Client: The target is a glutaredoxin domain-containing protein from Cuscuta epithymum, and the binder is an 85-residue minibinder.
Target sequence, possibly one domain of the protein: MAEMVNDLANEHPVVLFRKDEECCQCESIISLVQGNYGASLQIYNLDEQEEGDAMKEHLQSLGQLPAVYMGGNHLGSTEELLSMSITGTLKPTLLQVGAIFL
Starting binder sequence: DDESEEERERRRRELLKILKEMFDYPDELEKKGKFTSKLRRIFKEFFDAFIEFISYGEDGDDDELFEKLRRTPEEMKRLMERVLA

Here is the predicted structure of the unmutated complex.
């Protein structure tokens, strides 16, 4: 199952794995990444994935859901994205992984 | 100035502390089956305001919004002690 998660995470510069759309932290963070930075963000709702339960178990062994990957690497949860924005490292990292063009 | 940069770093540390204090409450409420529609709106509004403030963070001029964010964890702590107890 790790390979399936990693394959999905490597298809896009930034990937968010969440249980469903009712994640209240996620909407604001999605708005930050897509809206404020204009960055590419791929979102997977694990309740909609056929193998979603197995992916949830794998991701929960690494950390918490929601889970964020950047440049194919497990970053952590959405809290880490907010921390990076506060510290000013989010935009440079989005540029580095190719999530922002120009 | 060094004093301006020092103040910006203090605000960053305070924002990180606020984030850490507030971030886990939605999961805790969900696990206990107590995440009502009203509470979902309250946390959504908080995170929206939090993101709005950090989006303007380089200019840092909204002291009223920062003060609101800074007071929220203490108010929420009291509420969560009643709800999650």
């Amino acid at each position: 199952m790790a390979e399936m998660v990693n394959d999905l995470a490597n298809e896009h510069p930034v990937v968010l794995f969440r249980k469903d759309e009712e994640c209240c932290q996620c909407e604001s963070i999605i708005s930050l990444v897509q809206g404020n930075y204009g960055a590419s963000l791929q979102i997977y709702n694990l309740d909609e994935q056929e193998e979603g339960d197995a992916m949830k178990e794998h991701l929960q062994s690494l950390g918490q859901l929601p889970a964020v990957y950047m440049g194919g690497n497990h970053l952590g949860s959405t809290e880490e994205l907010l921390s990076m924005s506060i510290t000013g490292t989010l935009k440079p990292t989005l540029l580095q992984v190719g999530a922002i063009f120009l | 100035d060094d004093e301006s940069e020092e103040e910006r770093e203090r605000r960053r540390r305070e924002l990180l502390k606020i984030l850490k204090e507030m971030f886990d409450y939605p999961d805790e409420l969900e696990k206990k089956g107590k995440f009502t529609s009203k509470l979902r709106r309250i946390f959504k509004e908080f995170f929206d305001a939090f993101i709005e403030f950090i989006s303007y963070g380089e200019d840092g001029d909204d002291d009223e919004l920062f003060e609101k964010l800074r007071r929220t964890p203490e108010e929420m702590k009291r509420l969560m002690e009643r709800v999650l107890a």
Every structure and every binding outcome discussed here is a computer prediction; none has been measured in a laboratory.
The first variant makes four changes to the binder: F23K and P26N at the end of helix 1, and K44M and D48S on helix 2. How does it compare with the start?

Consultant: It is predicted to diminish binding, so the starting design stays the working design. Binder F23 lies against target Q25, T78 and E79, and K23 keeps only E79. N26 swaps P26's packing on target C24 and Q25 for a hydrogen bond to Q25, M44 gains contact with C24, and S48 loses D48's hydrogen bond to target S28. A likely factor is the lost nonpolar surface at 23, though the four changes can't be separated.

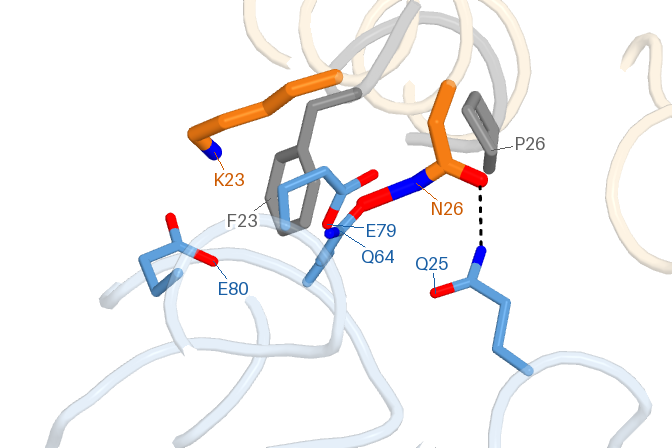
Close-up of F23K and P26N with target Q25, Q64, E79 and E80, the old binder laid onto the new pose; old side chains are gray, new ones orange and target residues blue. In every panel, a dashed line is a polar contact in that particular model; the text goes by what most predictions agree on, which may be fewer bonds.

Client: Next, P26I on helix 1, F35Q in the loop after it, and R40E and F43W on helix 2. What happens?

Consultant: The modelled interaction gets much weaker, and the working design is unchanged. In that design, binder P26 and F35 both rest on target C24, while R40 and F43 only brush E22 and C24. The variant has no reliably predicted placement on the target, so its new contacts can't be read. Losing F35's nonpolar ring to a polar glutamine may contribute, but the group doesn't show which change matters most.

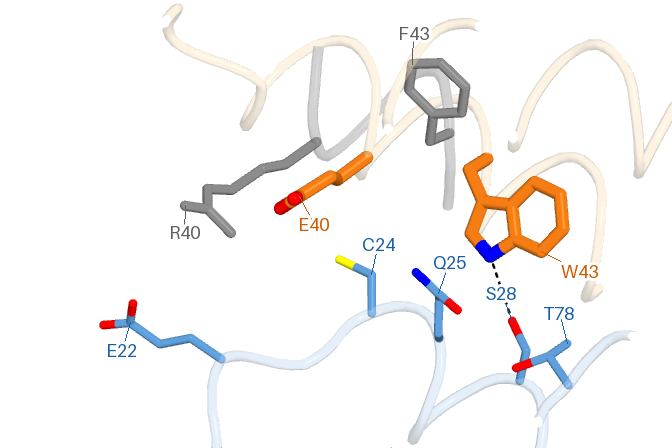
Close-up of R40E and F43W with target E22, C24, Q25, S28 and T78.

Client: Now F23E and P26F on helix 1, with R40K and I54F on helix 2?

Consultant: This is expected to be a far weaker binder, and it is not carried forward. Binder F23 packs on target Q25, T78 and E79, P26 on C24 and Q25, and I54 on I86; R40 merely grazes E22. Again the prediction settles on no dependable pose. E23 would put a charge where an aromatic ring was packing, which probably suits the site poorly, but its share of the loss is unknown.

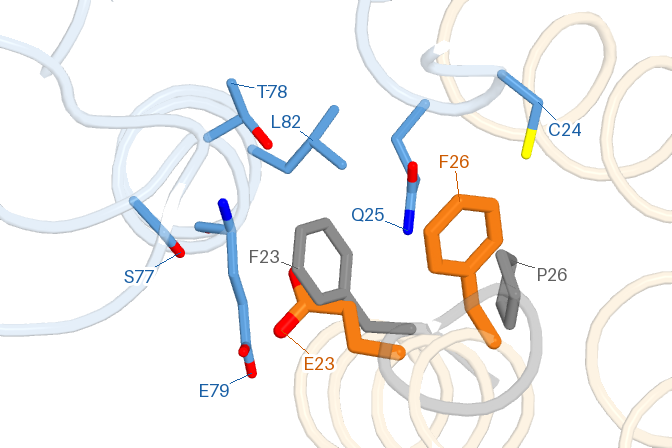
Close-up of F23E and P26F with target C24, Q25, S77, T78, E79 and L82, the variant laid onto the earlier design's pose.

Client: The next variant has R12K on helix 1, K38E and F50I on helix 2, and L65A on helix 3. Does it fare differently from the working design?

Consultant: It is predicted to boost binding, so all four changes are carried forward. The direct contacts hardly explain why. Binder residues 12 and 50 pack on target I86 before and after, and 38 and 65 have no lasting target contact either way. Elsewhere, L16 reaches T87, D27 hydrogen-bonds to Q64 and F47 meets L82, while I51 leaves L82 and S55 loses its hydrogen bond to N36. No single change can take the credit.

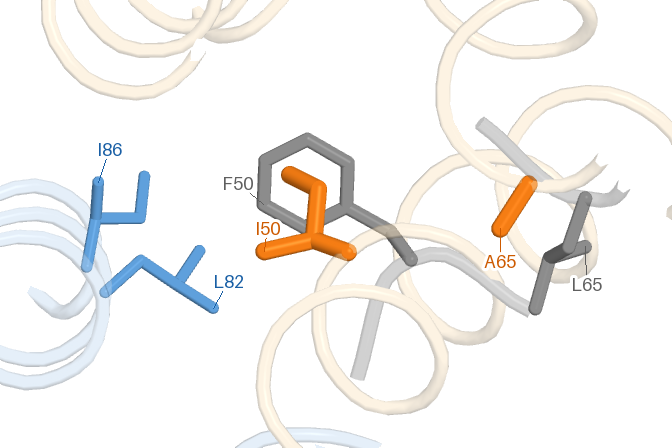
Close-up of F50I and L65A with target L82 and I86.

Client: On that new working design, try L19R, K20R and D24S on helix 1 and F47K on helix 2.

Consultant: Binding is predicted to diminish sharply, and the changes are dropped. Binder L19 packs on target E79 and L82, and F47 on C24, Q25 and L82. K20 only skims E79, and D24 sits uncomfortably near that same negative charge. The variant yields no trustworthy pose. Two nonpolar side chains become positively charged here, a plausible reason for the loss, though not one the contacts can confirm.

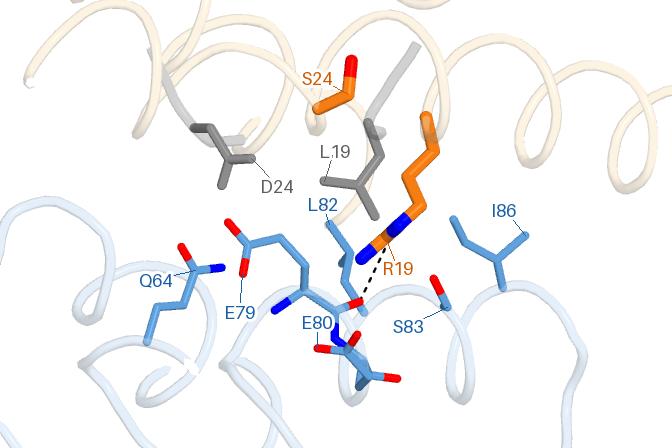
Close-up of L19R and D24S with target Q64, E79, E80, L82, S83 and I86.

Client: What about F23Y on helix 1 with I51V, I54A and S55A on helix 2?

Consultant: The modelled interaction gets stronger, and all four changes join the working design. Binder Y23 keeps every contact of F23, including its backbone hydrogen bond to target Q25, and its side chain adds hydrogen bonds to S77 and T78. V51 still packs on S28 and L32 and now meets I29. A54 keeps S85 but gives up I86, and A55 loses a faint touch on N36. The tyrosine hydroxyl, able to hydrogen-bond where phenylalanine can't, probably helps, but the changes came together.

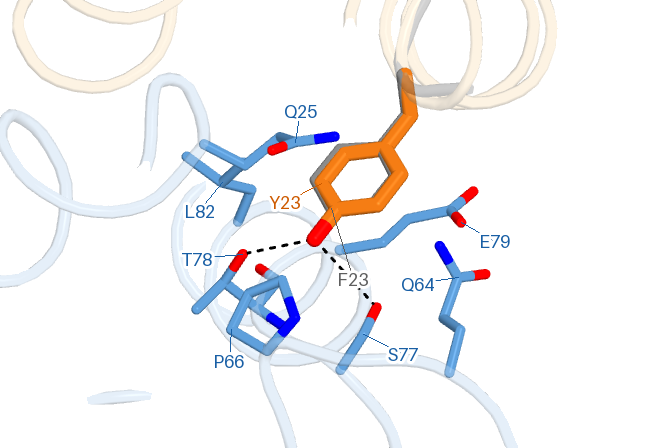
Close-up of F23Y with target Q25, Q64, P66, S77, T78, E79 and L82.

Client: Then L15A and L19Q on helix 1, F35W in the loop, and I50A on helix 2?

Consultant: It is expected to be a much weaker binder, and the working design stands. Binder A15 still touches target I86, but A50 keeps only L82 where I50 also met I86. Q19 trades some packing for hydrogen bonds to E79 and S83, and W35 loses C24. Y23 also gives up its contacts with Q25 and its hydrogen bond to S77. Trimmed nonpolar bulk is a reasonable suspect; Q19's added hydrogen bonds evidently don't make up for the combined losses.

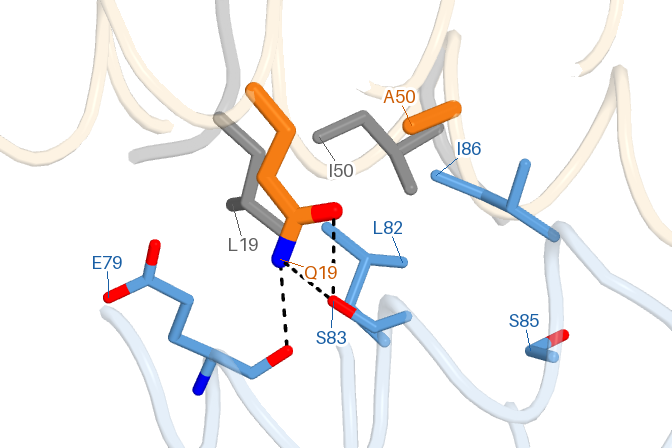
Close-up of L19Q and I50A with target E79, L82, S83, S85 and I86.

Client: Here is a smaller set: Y23F on helix 1 and F46M on helix 2.

Consultant: This pair is predicted to diminish binding, so Y23 and F46 stay. Binder F23 still packs on target Q25, T78, E79 and L82, but all the hydrogen bonds at this position are gone, along with the contact to S77. Residue 46 has no steady target contact in either version. That points to the missing hydroxyl as the likelier cause, although F46M could act through the binder's own packing.

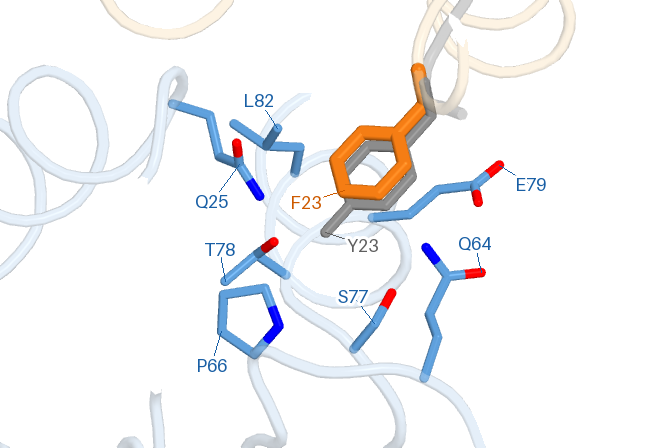
Close-up of Y23F with target Q25, Q64, P66, S77, T78, E79 and L82.

Client: Now L16K on helix 1 and F35W in the loop.

Consultant: Predicted binding is about the same, so neither change is adopted. Binder K16 still packs on target I86 and T87 and loses only S83, while W35 stays against C24. R40 also gains a hydrogen bond to the backbone of E22. Lysine's long carbon chain may let it keep much of leucine's packing here.

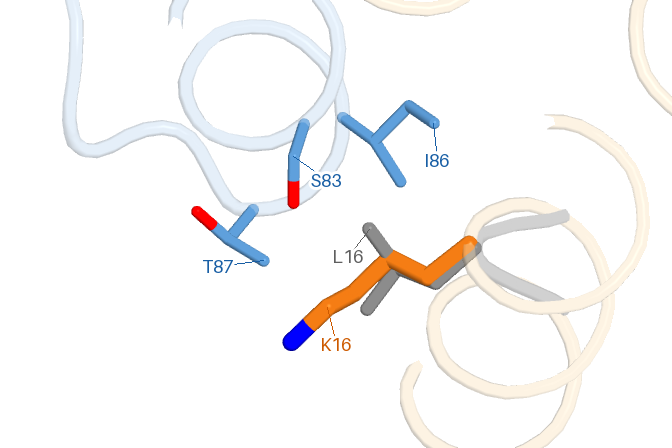
Close-up of L16K with target S83, I86 and T87.

Client: How about L15Q and L19A on helix 1, with R40Y and A54L on helix 2?

Consultant: The modelled interaction gets far weaker, and nothing is kept. In the working design, binder L15 packs on target I86, L19 on E79, L82 and S83, and A54 on S85, with R40 just grazing E22. No believable pose emerges for the variant. Less nonpolar surface at 15 and 19 fits the result, but the four changes remain entangled.

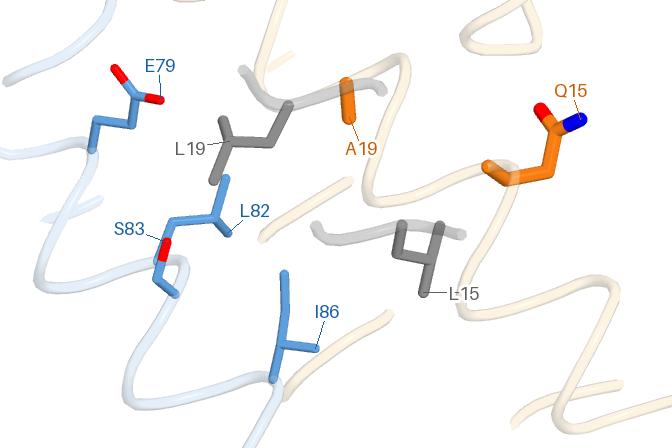
Close-up of L19A and L15Q with target E79, L82, S83 and I86.

Client: Next come D24G and D27Y at the end of helix 1, F35L in the loop and F53M on helix 2.

Consultant: Predicted binding barely moves, and the working design is retained. Binder D24 gives up a hydrogen bond to target Q64 but also its closeness to the like-charged E79, which may roughly cancel out. Y27 loses D27's hydrogen bond to Q25, L35 only skims C24, and M53 leaves I86. Meanwhile A54 reaches I86 and R40 hydrogen-bonds to the backbone of E22.

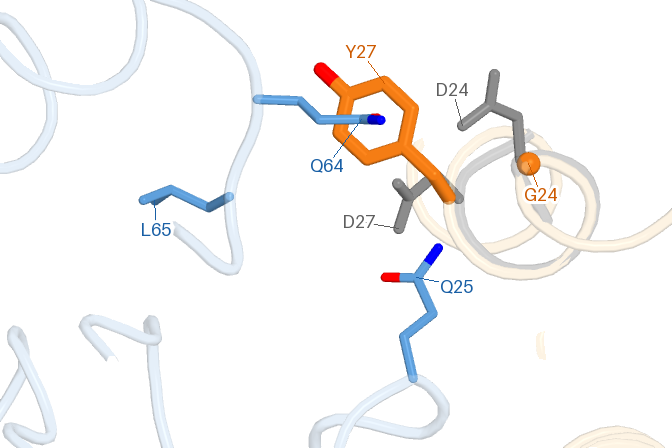
Close-up of D27Y and D24G with target Q25, Q64 and L65.

Client: And E3A near the start of helix 1, with R82E on helix 3?

Consultant: No real difference is predicted, so both original residues stay. Neither binder position has a steady target contact before or after. I50 loses target L82 and F53 loses I86 in the new model, yet the ranking hardly shifts. Distance from the target is the simplest explanation.

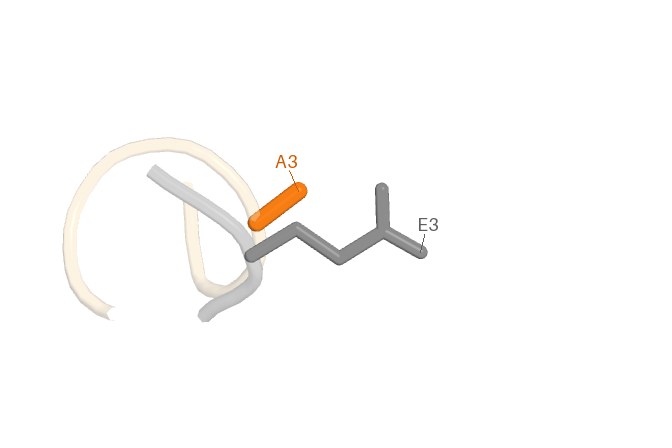
Close-up of E3A, where no target residue is close enough to be drawn.

Client: Then L15F on helix 1, with F43L, F47I and A55S on helix 2.

Consultant: This variant is expected to be a much weaker binder and is set aside. Binder F15 still packs on target I86, and L43 gains packing on C24 and Q25. I47, however, leaves C24 and Q25 for S28, keeping L82, and Y23 loses its backbone hydrogen bond to Q25 and its contacts with S77. Residue 55 touches nothing on the target either way. The smaller, non-aromatic side chain at 47 may fill its site less well, but the group doesn't isolate it.

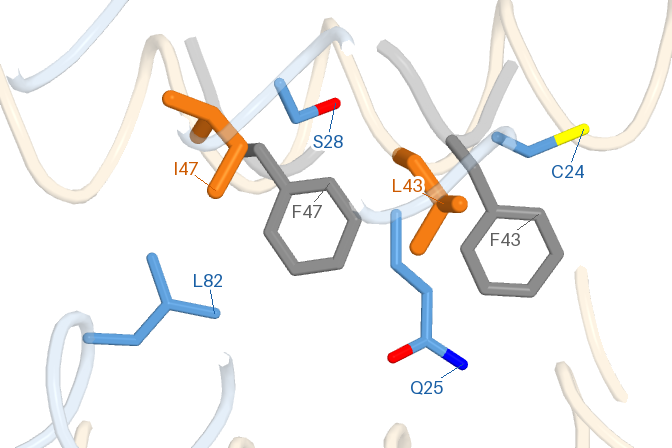
Close-up of F47I and F43L with target C24, Q25, S28 and L82, the old binder laid onto the new pose.

Client: Try Y23L on helix 1 together with F47I on helix 2.

Consultant: Binding is again predicted to diminish greatly, and the working design holds. Binder L23 keeps only target T78 and E79, without any of Y23's hydrogen bonds. I47 drops C24 and Q25 while gaining S28 and L32. The whole binder shifts, and a new salt bridge from R40 to E27 doesn't rescue it. Leucine can't replace tyrosine's hydrogen bonds, a likely part of the loss.

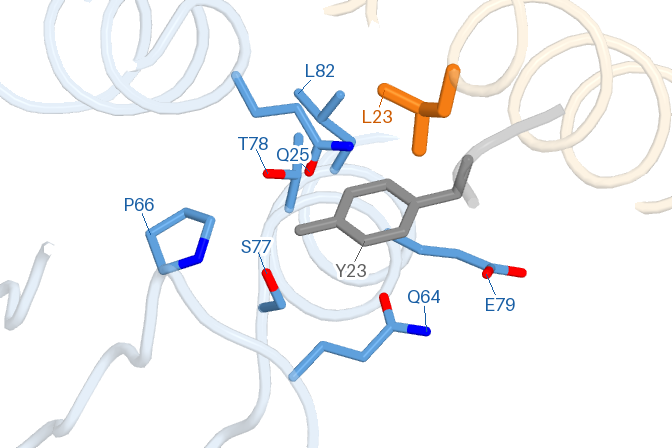
Close-up of Y23L with target Q25, Q64, P66, S77, T78, E79 and L82.

Client: What do L19A on helix 1 and R40Y, F43H and F53Y on helix 2 do?

Consultant: They make the modelled interaction far weaker, so none is carried forward. Binder L19 packs on target E79, L82 and S83, and F53 on I86; R40 and F43 have only glancing contact with E22 and C24. The variant's placement is too uncertain to read. Alanine's smaller nonpolar surface at 19 is one possible reason among four changes.

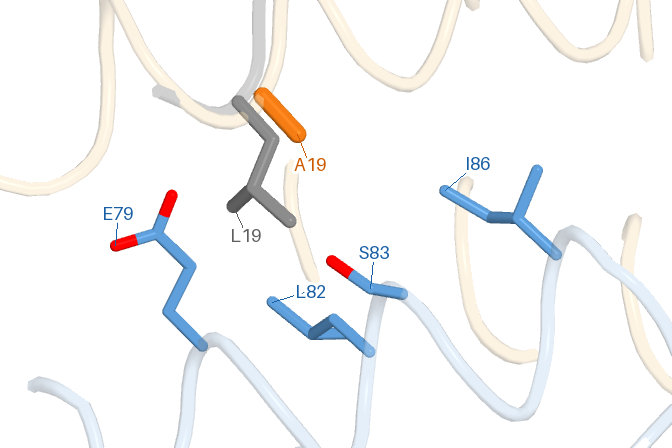
Close-up of L19A with target E79, L82, S83 and I86.

Client: Now Y23M on helix 1, L39N on helix 2, and E64R and K77R on helix 3.

Consultant: A large drop in binding is predicted, and the working design stays put. Binder M23 holds on to target E79 alone, losing Y23's hydrogen bonds and its other packing. Residues 39, 64 and 77 have no steady target contact before or after. Methionine's lack of a hydroxyl fits the loss, though L39N might also disturb the binder itself.

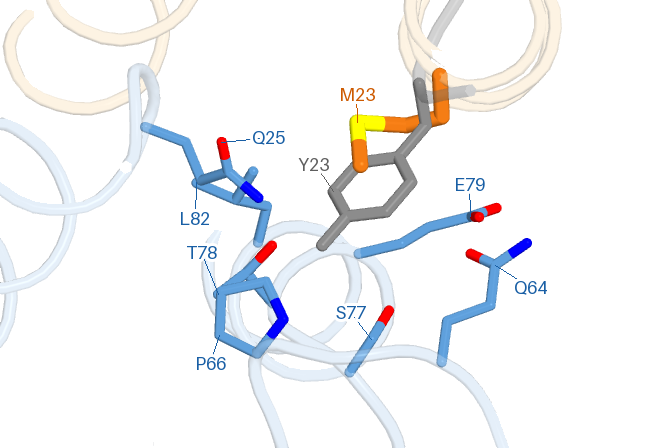
Close-up of Y23M with target Q25, Q64, P66, S77, T78, E79 and L82.

Client: The following variant pairs A49L with F53W, both on helix 2.

Consultant: It is predicted to boost binding, and both changes enter the working design. Binder W53 packs on target I86 as F53 did, and residue 49 has no steady target contact in either form. K12 now also packs on T87, and R40 hydrogen-bonds to the backbone of E22, while I50 loses L82. Tryptophan's larger aromatic surface may help, but the pair leaves the credit shared.

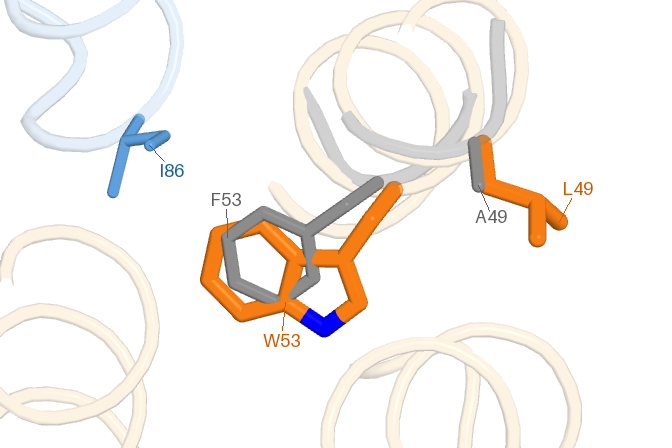
Close-up of F53W and A49L with target I86.

Client: Finally, L15F on helix 1, F35L in the loop, and V51A and W53F on helix 2?

Consultant: That is expected to be a far weaker binder, so the working design remains. Binder F15 and L35 only graze target I86 and C24, where L15 and F35 packed. A51 keeps S28 but loses I29 and L32, and F53 still packs on I86. K12 also drops T87. Alanine's smaller nonpolar surface at 51 probably costs something, though its share is unresolved.

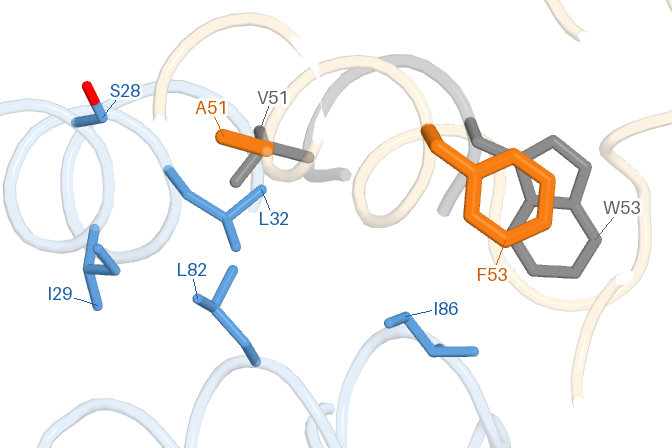
Close-up of V51A and W53F with target S28, I29, L32, L82 and I86.

Client: Which design comes out best overall?

Consultant: The one completed by A49L and F53W. It carries R12K, F23Y, K38E, A49L, F50I, I51V, F53W, I54A, S55A and L65A, and is predicted to bind far more strongly than the start.
Best design sequence: DDESEEERERRKRELLKILKEMYDYPDELEKKGKFTSELRRIFKEFFDLIVEWAAYGEDGDDDEAFEKLRRTPEEMKRLMERVLA

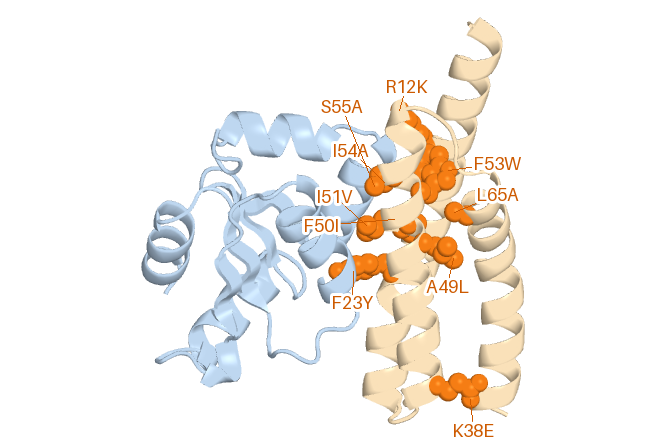
The whole final complex, with the target pale blue, the binder pale orange, and the side chains that differ from the start as orange spheres.

Client: So what does this target want from a binder?

Consultant: The predictions favor tyrosine at binder position 23 most clearly. It packs on target Q25, S77, T78, E79 and L82 and hydrogen-bonds as well. Phenylalanine is predicted to be weaker, and lysine, glutamate, leucine and methionine all appear in losing variants.

Around target L82 and I86, they favor nonpolar side chains: leucine at 15 and 19, isoleucine at 50 and tryptophan at 53. Every variant altering 15 or 19 does much worse, but always alongside other changes. Valine at 51 suits target S28, I29 and L32, and cutting it to alanine is a doubtful move. Position 16 is more forgiving, since lysine there costs little in the one variant that tries it.

Near target C24, phenylalanine at 47 looks worth keeping: lysine and isoleucine both occur in much weaker variants. Proline at 26 has no successful replacement either, though no variant tests it alone. Position 35 seems more tolerant, as tryptophan and leucine each appear once without a real loss.

For polar contacts, the best model has D48 hydrogen-bonding to target S28, R40 to the backbone of E22, and E58 to Y37. These are sensible to preserve, but their individual worth is untested. What to avoid, on these predictions, is putting charge or cutting bulk where the binder's nonpolar side chains meet C24, L82 and I86, and giving up the hydrogen bonds of Y23.